# Design review: a minibinder against Gam

The starting design is a 94-residue helical minibinder that lies against a largely helical, hydrophobic surface of Gam, a protein from Enterobacteriaceae.

Target sequence: MMPAYAIYDAIEQQRIDADVINAMREEEEKELSEWFSGAIKPRFIQSAVLTALGSRADEKAVNNAFDVCSIEELVAEFTQKLSDEIARQQQKINDSFRN

Starting design: SNKFDDLIKGLKDKIKEDPSTPEVKKAKEKAIKKIDKIAKSGSEEDIIKALVLLQIILILLFILSNEKEIFPGISDEILAKPEKQLFEIIENFN

Predicted starting complex, target first:
């Protein structure tokens, strides 16, 4: 039979281990979200729009559209929400396969 | 005067052709209708704003489509929520 102090130490270590596992999972989800957001950052999207439209639209007018009426904020909202949701869904899938 | 009309129509057609679930399709139609209202105001600034919004949609749909190929287990049903949110954000854009 384990001494009483050894039982308390084991319970405390199990609680610490659970906190570490949860912190690792939170960091993994954050890394996934950052990975997704790297591909769809507002400045990347602005550059891709300029490339796609090419000479068909004046570059200054396209840049003004991004700056003037919250299009930059709209794109930032897109990238953040989409990146977080995709990361959340991928993390759920990864967790289901692991155990 | 009409140098953007064909480009706008082409971008809208590509967005409408992209496969989508019924709830995403409804959100897409509302977003396109709002973008049409912006373009119909007639100013060159508003027309270019509409072009930018249409092109953003296509780029983001392309990015989402590529995520299915990169991440196993991601399906159209899983991606329907962020895709619907994309169109809802545009519908609420001011």
């Amino acid at each position: 039979m384990m001494p009483a102090y050894a039982i308390y130490d084991a319970i405390e270590q199990q609680r610490i281990d659970a906190d570490v596992i949860n912190a690792m999972r939170e960091e993994e989800e954050k890394e996934l979200s950052e990975w997704f957001s790297g591909a769809i950052k507002p400045r990347f999207i602005q550059s891709a729009v300029l490339t796609a439209l090419g000479s068909r639209a004046d570059e200054k007018a396209v840049n003004n559209a991004f700056d003037v009426c919250s299009i930059e904020e709209l794109v930032a909202e897109f990238t953040q929400k989409l990146s977080d949701e995709i990361a959340r869904q991928q993390q759920k899938i990864n967790d289901s396969f692991r155990n | 005067s009409n140098k953007f009309d064909d480009l706008i129509k082409g971008l809208k057609d590509k967005i409408k052709e992209d496969p989508s679930t019924p709830e995403v399709k409804k959100a897409k139609e509302k977003a396109i209708k709002k973008i049409d209202k912006i373009a119909k105001s007639g100013s060159e600034e508003d027309i270019i704003k509409a072009l930018v919004l249409l092109q953003i949609i296509l780029i983001l749909l392309f990015i989402l489509s590529n995520e299915k190929e990169i991440f196993p287990g991601i399906s159209d049903e899983i991606l329907a929520k962020p895709e619907k949110q994309l169109f809802e954000i545009i519908e609420n854009f001011n």

Nothing here was measured; all structures and binding effects are computational predictions.

Binder helix 3 forms the middle of the interface, running from I48, against Gam A61 and V62, to I70, against Gam W35. Helix 1 meets the target loop at R56 and A57, while helix 4 and the tail follow Gam from Q89 back to C69. Each mutant is made from, and compared with, the best design so far, called the template. Residues belong to the binder unless assigned to Gam or the target.

## 1. I90L

I read I90L as a non-event for predicted binding. Leucine at this helix 4 position reaches Gam L74, where isoleucine has no stable partner, but the added contact brings no evident benefit. The template keeps I90.

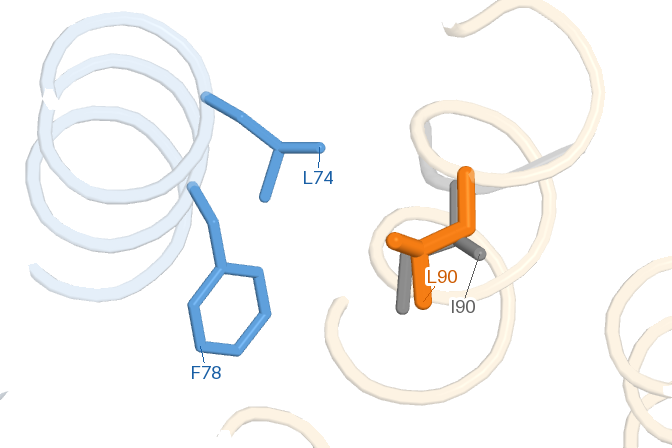
I90L beside Gam L74 and F78, with the old side chain gray, the new one orange and target residues blue. Only one of the repeated predictions is pictured each time, with dashes for its possible hydrogen bonds; a bond that most other predictions lack is treated as absent in the text.

## 2. I48V

With I48V, predicted binding comes out far weaker than for the template. I48 rests against Gam A61 and V62, and valine is one carbon shorter. The mutant cannot be placed reliably on the target, so contacts do not explain the size of the loss in this background.

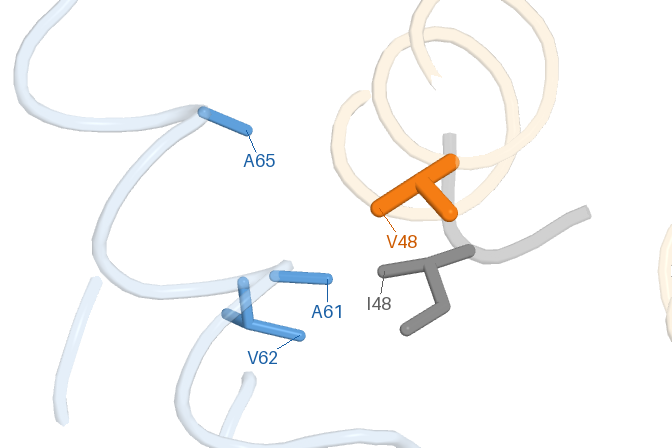
I48V beside Gam A61, V62 and A65.

## 3. L7W, L60W, F93W

Together, L7W, L60W and F93W are predicted to make a looser binder. In the template, L7 meets Gam R56, L60 meets Gam I40 and F78, and F93 covers Gam C69, S70, I71 and L74. Three tryptophans may be too bulky, but the binding mode is uncertain and none can be blamed individually.

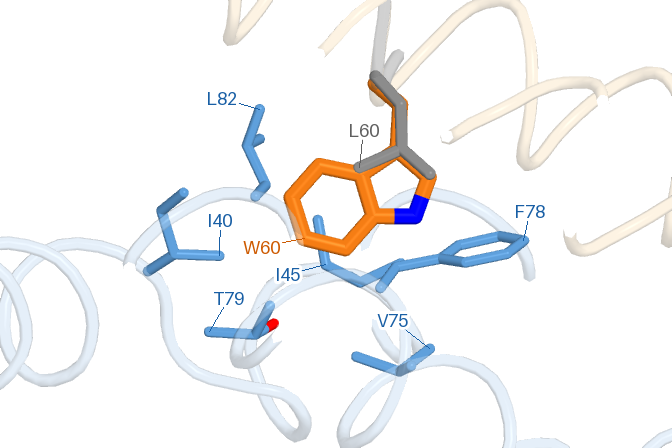
L60W among Gam I40, I45, V75, F78, T79 and L82.

## 4. I48K

The I48K mutant is expected to bind far less tightly than the template. It puts a charge where isoleucine touches the nonpolar Gam A61 and V62. The cost of stripping water from lysine is a plausible cause, though no dependable complex emerges to show it.

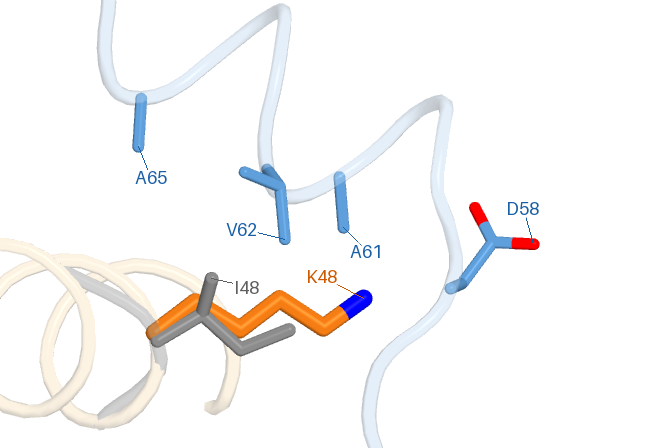
I48K, overlaid on the template's pose, near Gam D58, A61, V62 and A65.

## 5. I89M

With I89M, the modelled association improves. This helix 4 residue touches Gam L74, E77 and F78 both before and after, and L60 picks up Gam I45. Flexible, unbranched methionine may fit the same patch more comfortably. I89M enters the template.

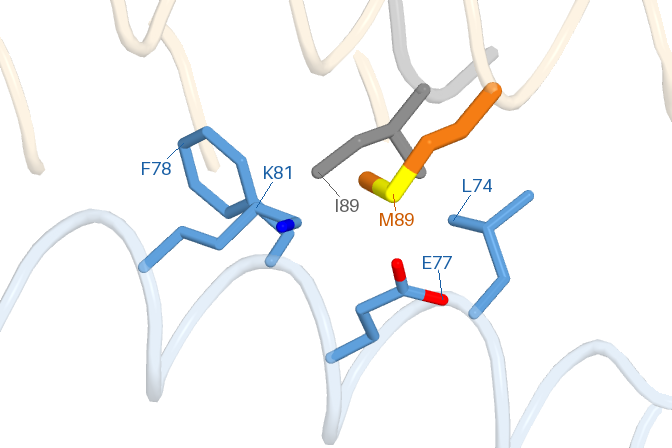
I89M beside Gam L74, E77, F78 and K81.

## 6. E45N, K49R, L60E

In the E45N, K49R, L60E mutant, the computed hold on Gam is far weaker. Beforehand, E45 grazes Gam N64, K49 meets Gam C69, and L60 lies against Gam I45 and F78; afterwards, the placement is unreliable. A carboxylate in the hydrophobic patch around L60 is the likeliest problem, but its effect is not isolated.

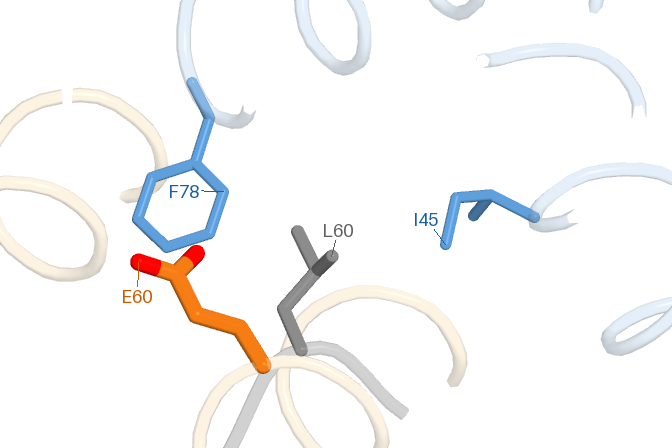
L60E, overlaid on the template's pose, near Gam I45 and F78.

## 7. F4Y, G10E, I78V

I count F4Y, G10E and I78V together as a predicted gain. On helix 1, Y4 settles against Gam A57, where F4 only brushes Gam R56, and E10 forms a salt bridge to that arginine which glycine cannot make. On helix 4, V78 retains the contact with Gam Q89, while elsewhere L53 loses Gam I71. A better grip on the target loop may account for the gain, but the credit is shared. All three are carried forward.

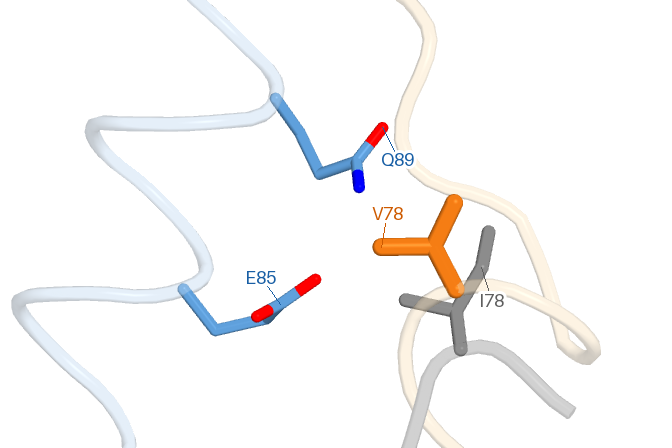
I78V beside Gam E85 and Q89.

## 8. E67I

With E67I, predicted binding comes out stronger. Late in helix 3, glutamate lies against Gam F36 and I86, neither of which can balance its charge. Isoleucine keeps both and adds Gam L82, probably a better match for this oily surface. F71 also gains Gam L32 and Q90, and L53 regains Gam I71. The template takes I67.

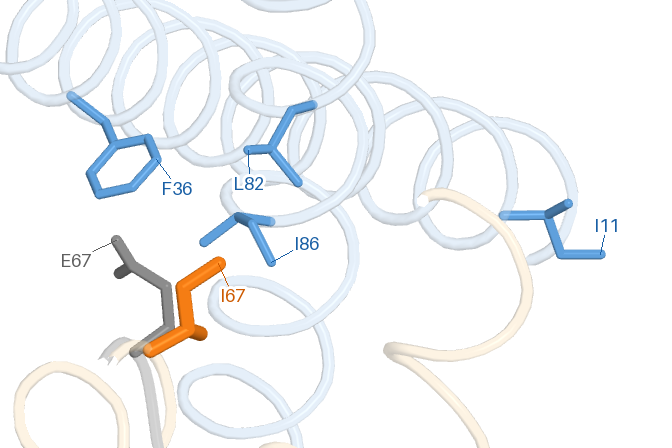
E67I among Gam I11, F36, L82 and I86.

## 9. L7E, F71S, L79V

L7E, F71S and L79V are predicted to make a much looser binder. In the loop after helix 3, F71 spans Gam L32, F36, I86 and Q90, whereas serine offers only a hydrogen bond to Gam Q90. E7 stays against Gam R56, and V79 gives up a marginal contact with Gam I86. Although L60 gains Gam I45, I67 loses Gam F36 and I74 loses Gam I86. Removing the ring may loosen this whole cluster, though the other mutations could contribute.

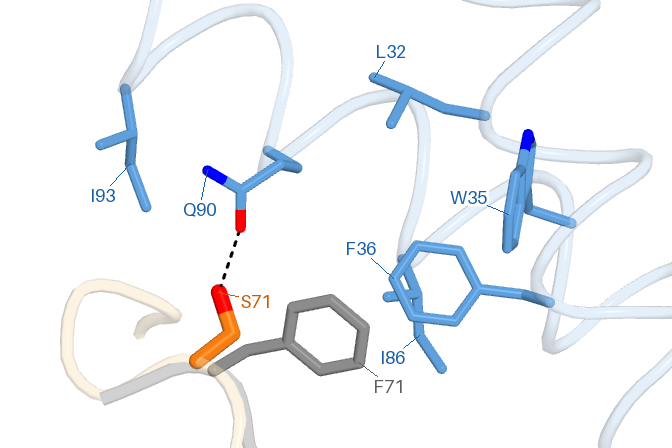
F71S among Gam L32, W35, F36, I86, Q90 and I93.

## 10. V52R, Q55Y, F93W

The V52R, Q55Y, F93W mutant is expected to bind far less tightly. V52 sits among Gam V62, F66 and I71; Q55 lies along Gam V49, A52 and L53; and F93 covers Gam S70, I71 and L74. Every replacement is larger, and arginine brings charge to a nonpolar site. Without a trustworthy complex, crowding and charge burial remain conjectures.

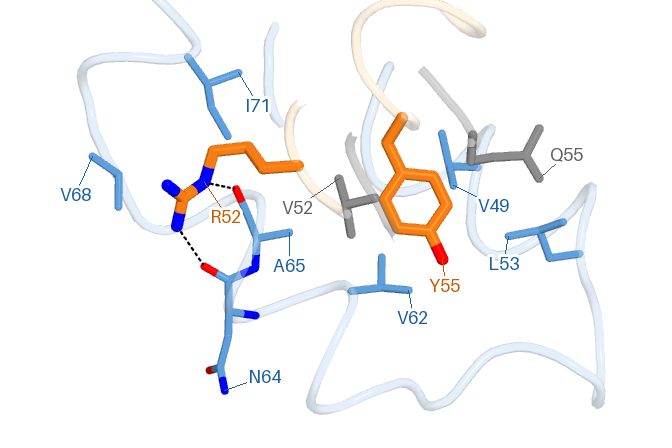
V52R and Q55Y near Gam V49, L53, V62, A65 and I71.

## 11. I67L

With I67L, the modelled association deteriorates. Leucine reaches the same Gam F36, L82 and I86, although I74 loses Gam Q89. Since the two side chains are isomers, shape probably matters here as well as hydrophobicity. I67 stays.

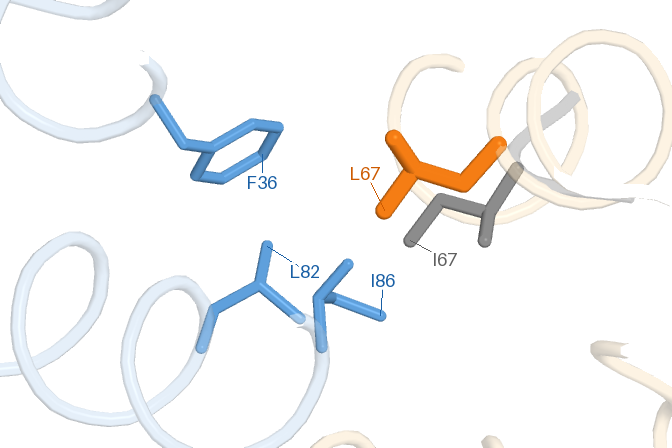
I67L beside Gam F36, L82 and I86.

## 12. F71H

In the F71H mutant, the computed interaction is far weaker. Histidine retains Gam L32 but loses Gam F36, I86 and Q90, and binder L53 parts from Gam I71. This single mutation suggests that a smaller, more polar ring cannot bridge the target helices as phenylalanine does.

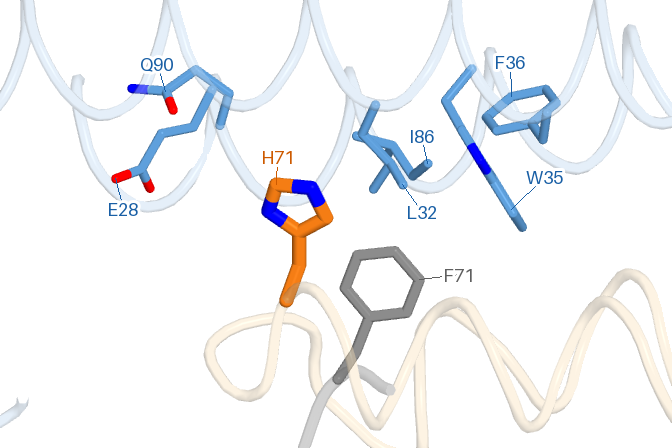
F71H among Gam L32, W35, F36, I86 and Q90.

## 13. I48V, P82A

As I see it, I48V with P82A is a predicted gain. V48 keeps Gam A61 but not V62, and A82 only skims Gam F78 and L82, against which proline rests. Y4 gains a hydrogen bond to the backbone of Gam D58, while V52 loses Gam F66.

Alanine may let helix 4 settle differently. However, the template has also changed since I48V alone fared so badly, so P82A cannot be credited with the reversal. Both mutations are carried forward.

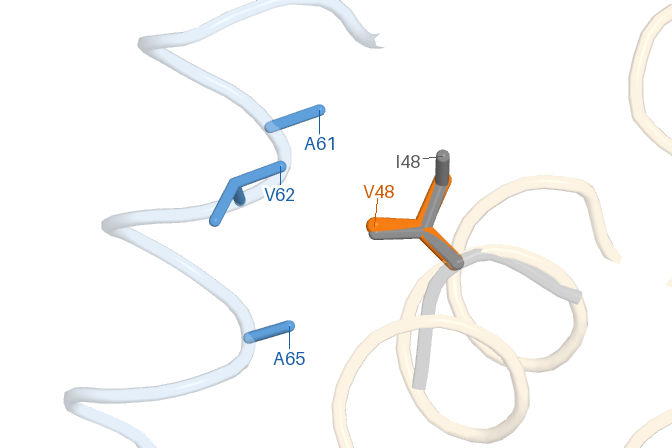
I48V beside Gam A61, V62 and A65.

## 14. L7K, I59V, I74E

With L7K, I59V and I74E, predicted binding comes out far weaker. L7K puts a positive charge by Gam R56, I59V shortens a side chain lying on Gam I45, A48 and V49, and I74E charges a loop residue that meets Gam I86 and Q89. Any could hurt, and no convincing pose is available to distinguish them.

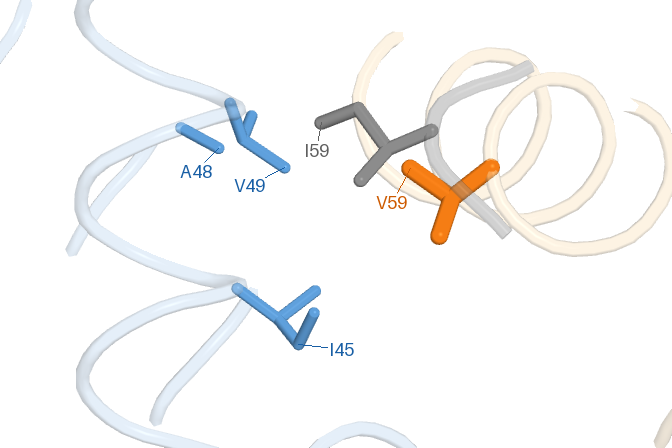
I59V, overlaid on the template's pose, near Gam I45, A48 and V49.

## 15. Y4N

Y4N is predicted to make the binder neither tighter nor looser. Asparagine gives up both the contact with Gam A57 and the hydrogen bond to Gam D58. Meanwhile, V52 recovers Gam F66 and L51 loses Gam L53. The tyrosine's contacts appear dispensable, though the template is left unchanged.

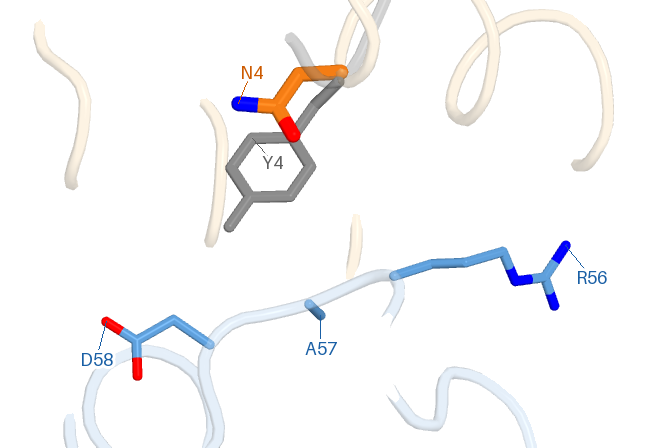
Y4N beside Gam R56, A57 and D58.

## 16. V48I, Q55A, A82L

The V48I, Q55A, A82L mutant is expected to bind less tightly. I48 recovers Gam V62, L82 reaches Gam L82 and E85, and M89 adds Gam K81. A55 keeps Gam V49 and L53 but loses Gam A52, I70 leaves Gam W35, and Y4 loses its hydrogen bond. The added packing apparently fails to offset the losses, and no single mutation can be held responsible.

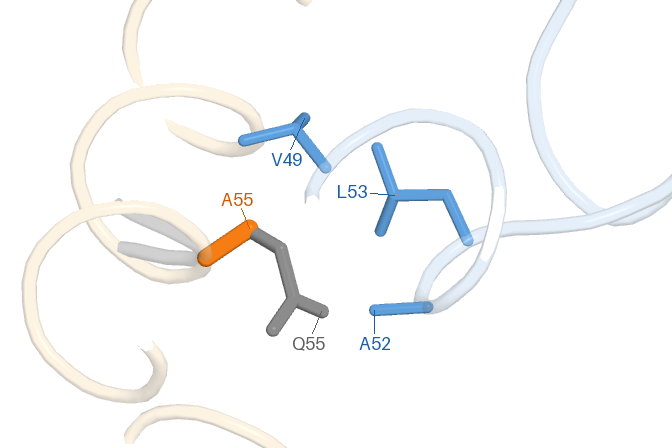
Q55A beside Gam V49, A52 and L53.

## 17. L51I

With L51I, the modelled association seems to hold. Either isomer at this helix 3 position touches Gam L53, which L7 now reaches too. Y4 loses Gam A57 and D58, again without evident cost. The template keeps L51.

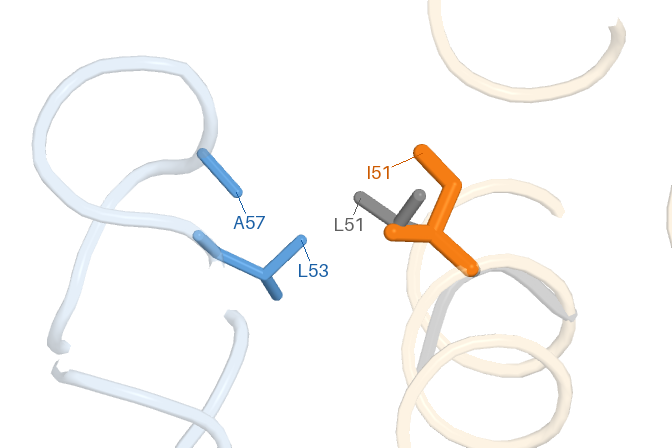
L51I beside Gam L53 and A57.

## 18. V78I

In the V78I mutant, the computed interaction is about as strong as in the template. Both side chains lean on Gam Q89, and V78 stays. This neutral reversion hints that the gain in mutant 7 comes from helix 1.

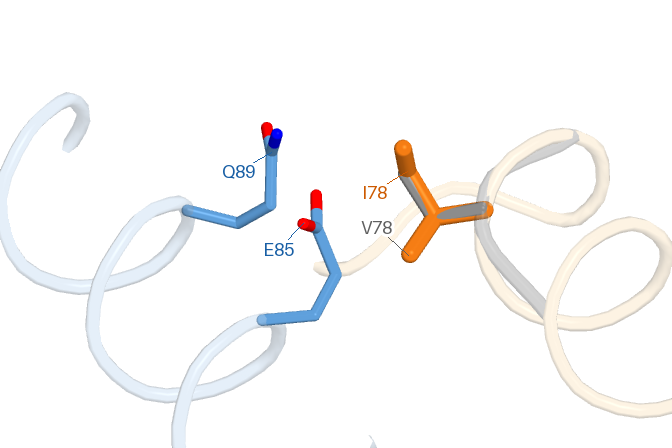
V78I beside Gam E85 and Q89.

## 19. K14E

I read K14E as neutral for predicted binding. Neither residue at this helix 1 position has a lasting contact with Gam, which probably explains why reversing the charge matters so little. It is not adopted.

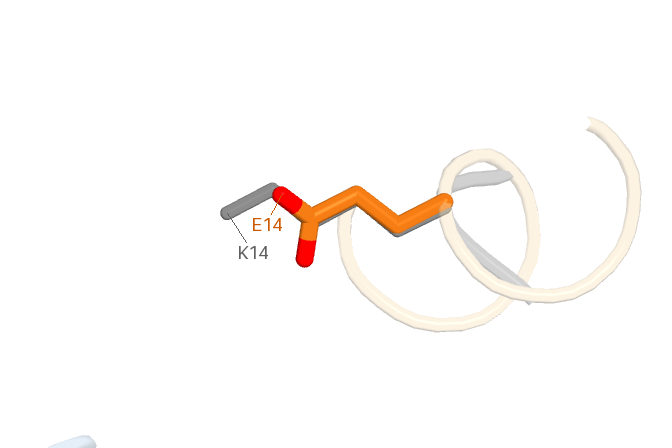
K14E, with no Gam residue close enough to be drawn.

## The final design and what Gam wants

Mutant 13 is the best design overall, with predicted binding far stronger than that of the start. It carries F4Y, G10E, I48V, E67I, I78V, P82A and I89M.

Final sequence: SNKYDDLIKELKDKIKEDPSTPEVKKAKEKAIKKIDKIAKSGSEEDIVKALVLLQIILILLFILSNIKEIFPGISDEVLAKAEKQLFEMIENFN

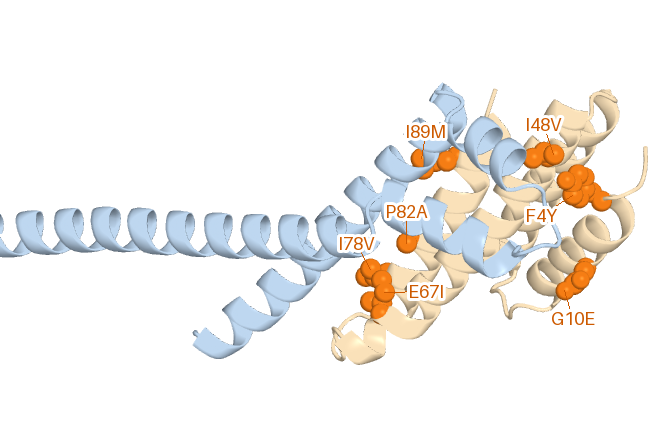
The final complex, with Gam pale blue, the binder pale orange and side chains that differ from the start as orange spheres.

The predictions favor a continuous, closely fitted hydrophobic face. Single mutations give the clearest evidence: phenylalanine at 71 against Gam L32, F36 and I86; isoleucine at 67, over glutamate or leucine, against Gam F36, L82 and I86; and methionine at 89 against Gam E77 and F78. V52, Q55, I56, I59, L60, I63, I74 and F93 supply much of the remaining packing, although none is varied alone. Position 48 appears to want an aliphatic side chain, with valine's success depending on the background.

At the edge, an acidic residue at 10 facing Gam R56 and alanine at 82 are worth keeping, though each is favored only as part of a combination. Positions 4, 14, 51, 78 and 90 tolerate the substitutions tried. The predictions disfavor a smaller, polar residue at 71 and lysine at 48. Less certainly, because the evidence comes from combined mutations, they also disfavor charge at 52, 60 or 74 and bulkier aromatics at 55, 60 or 93.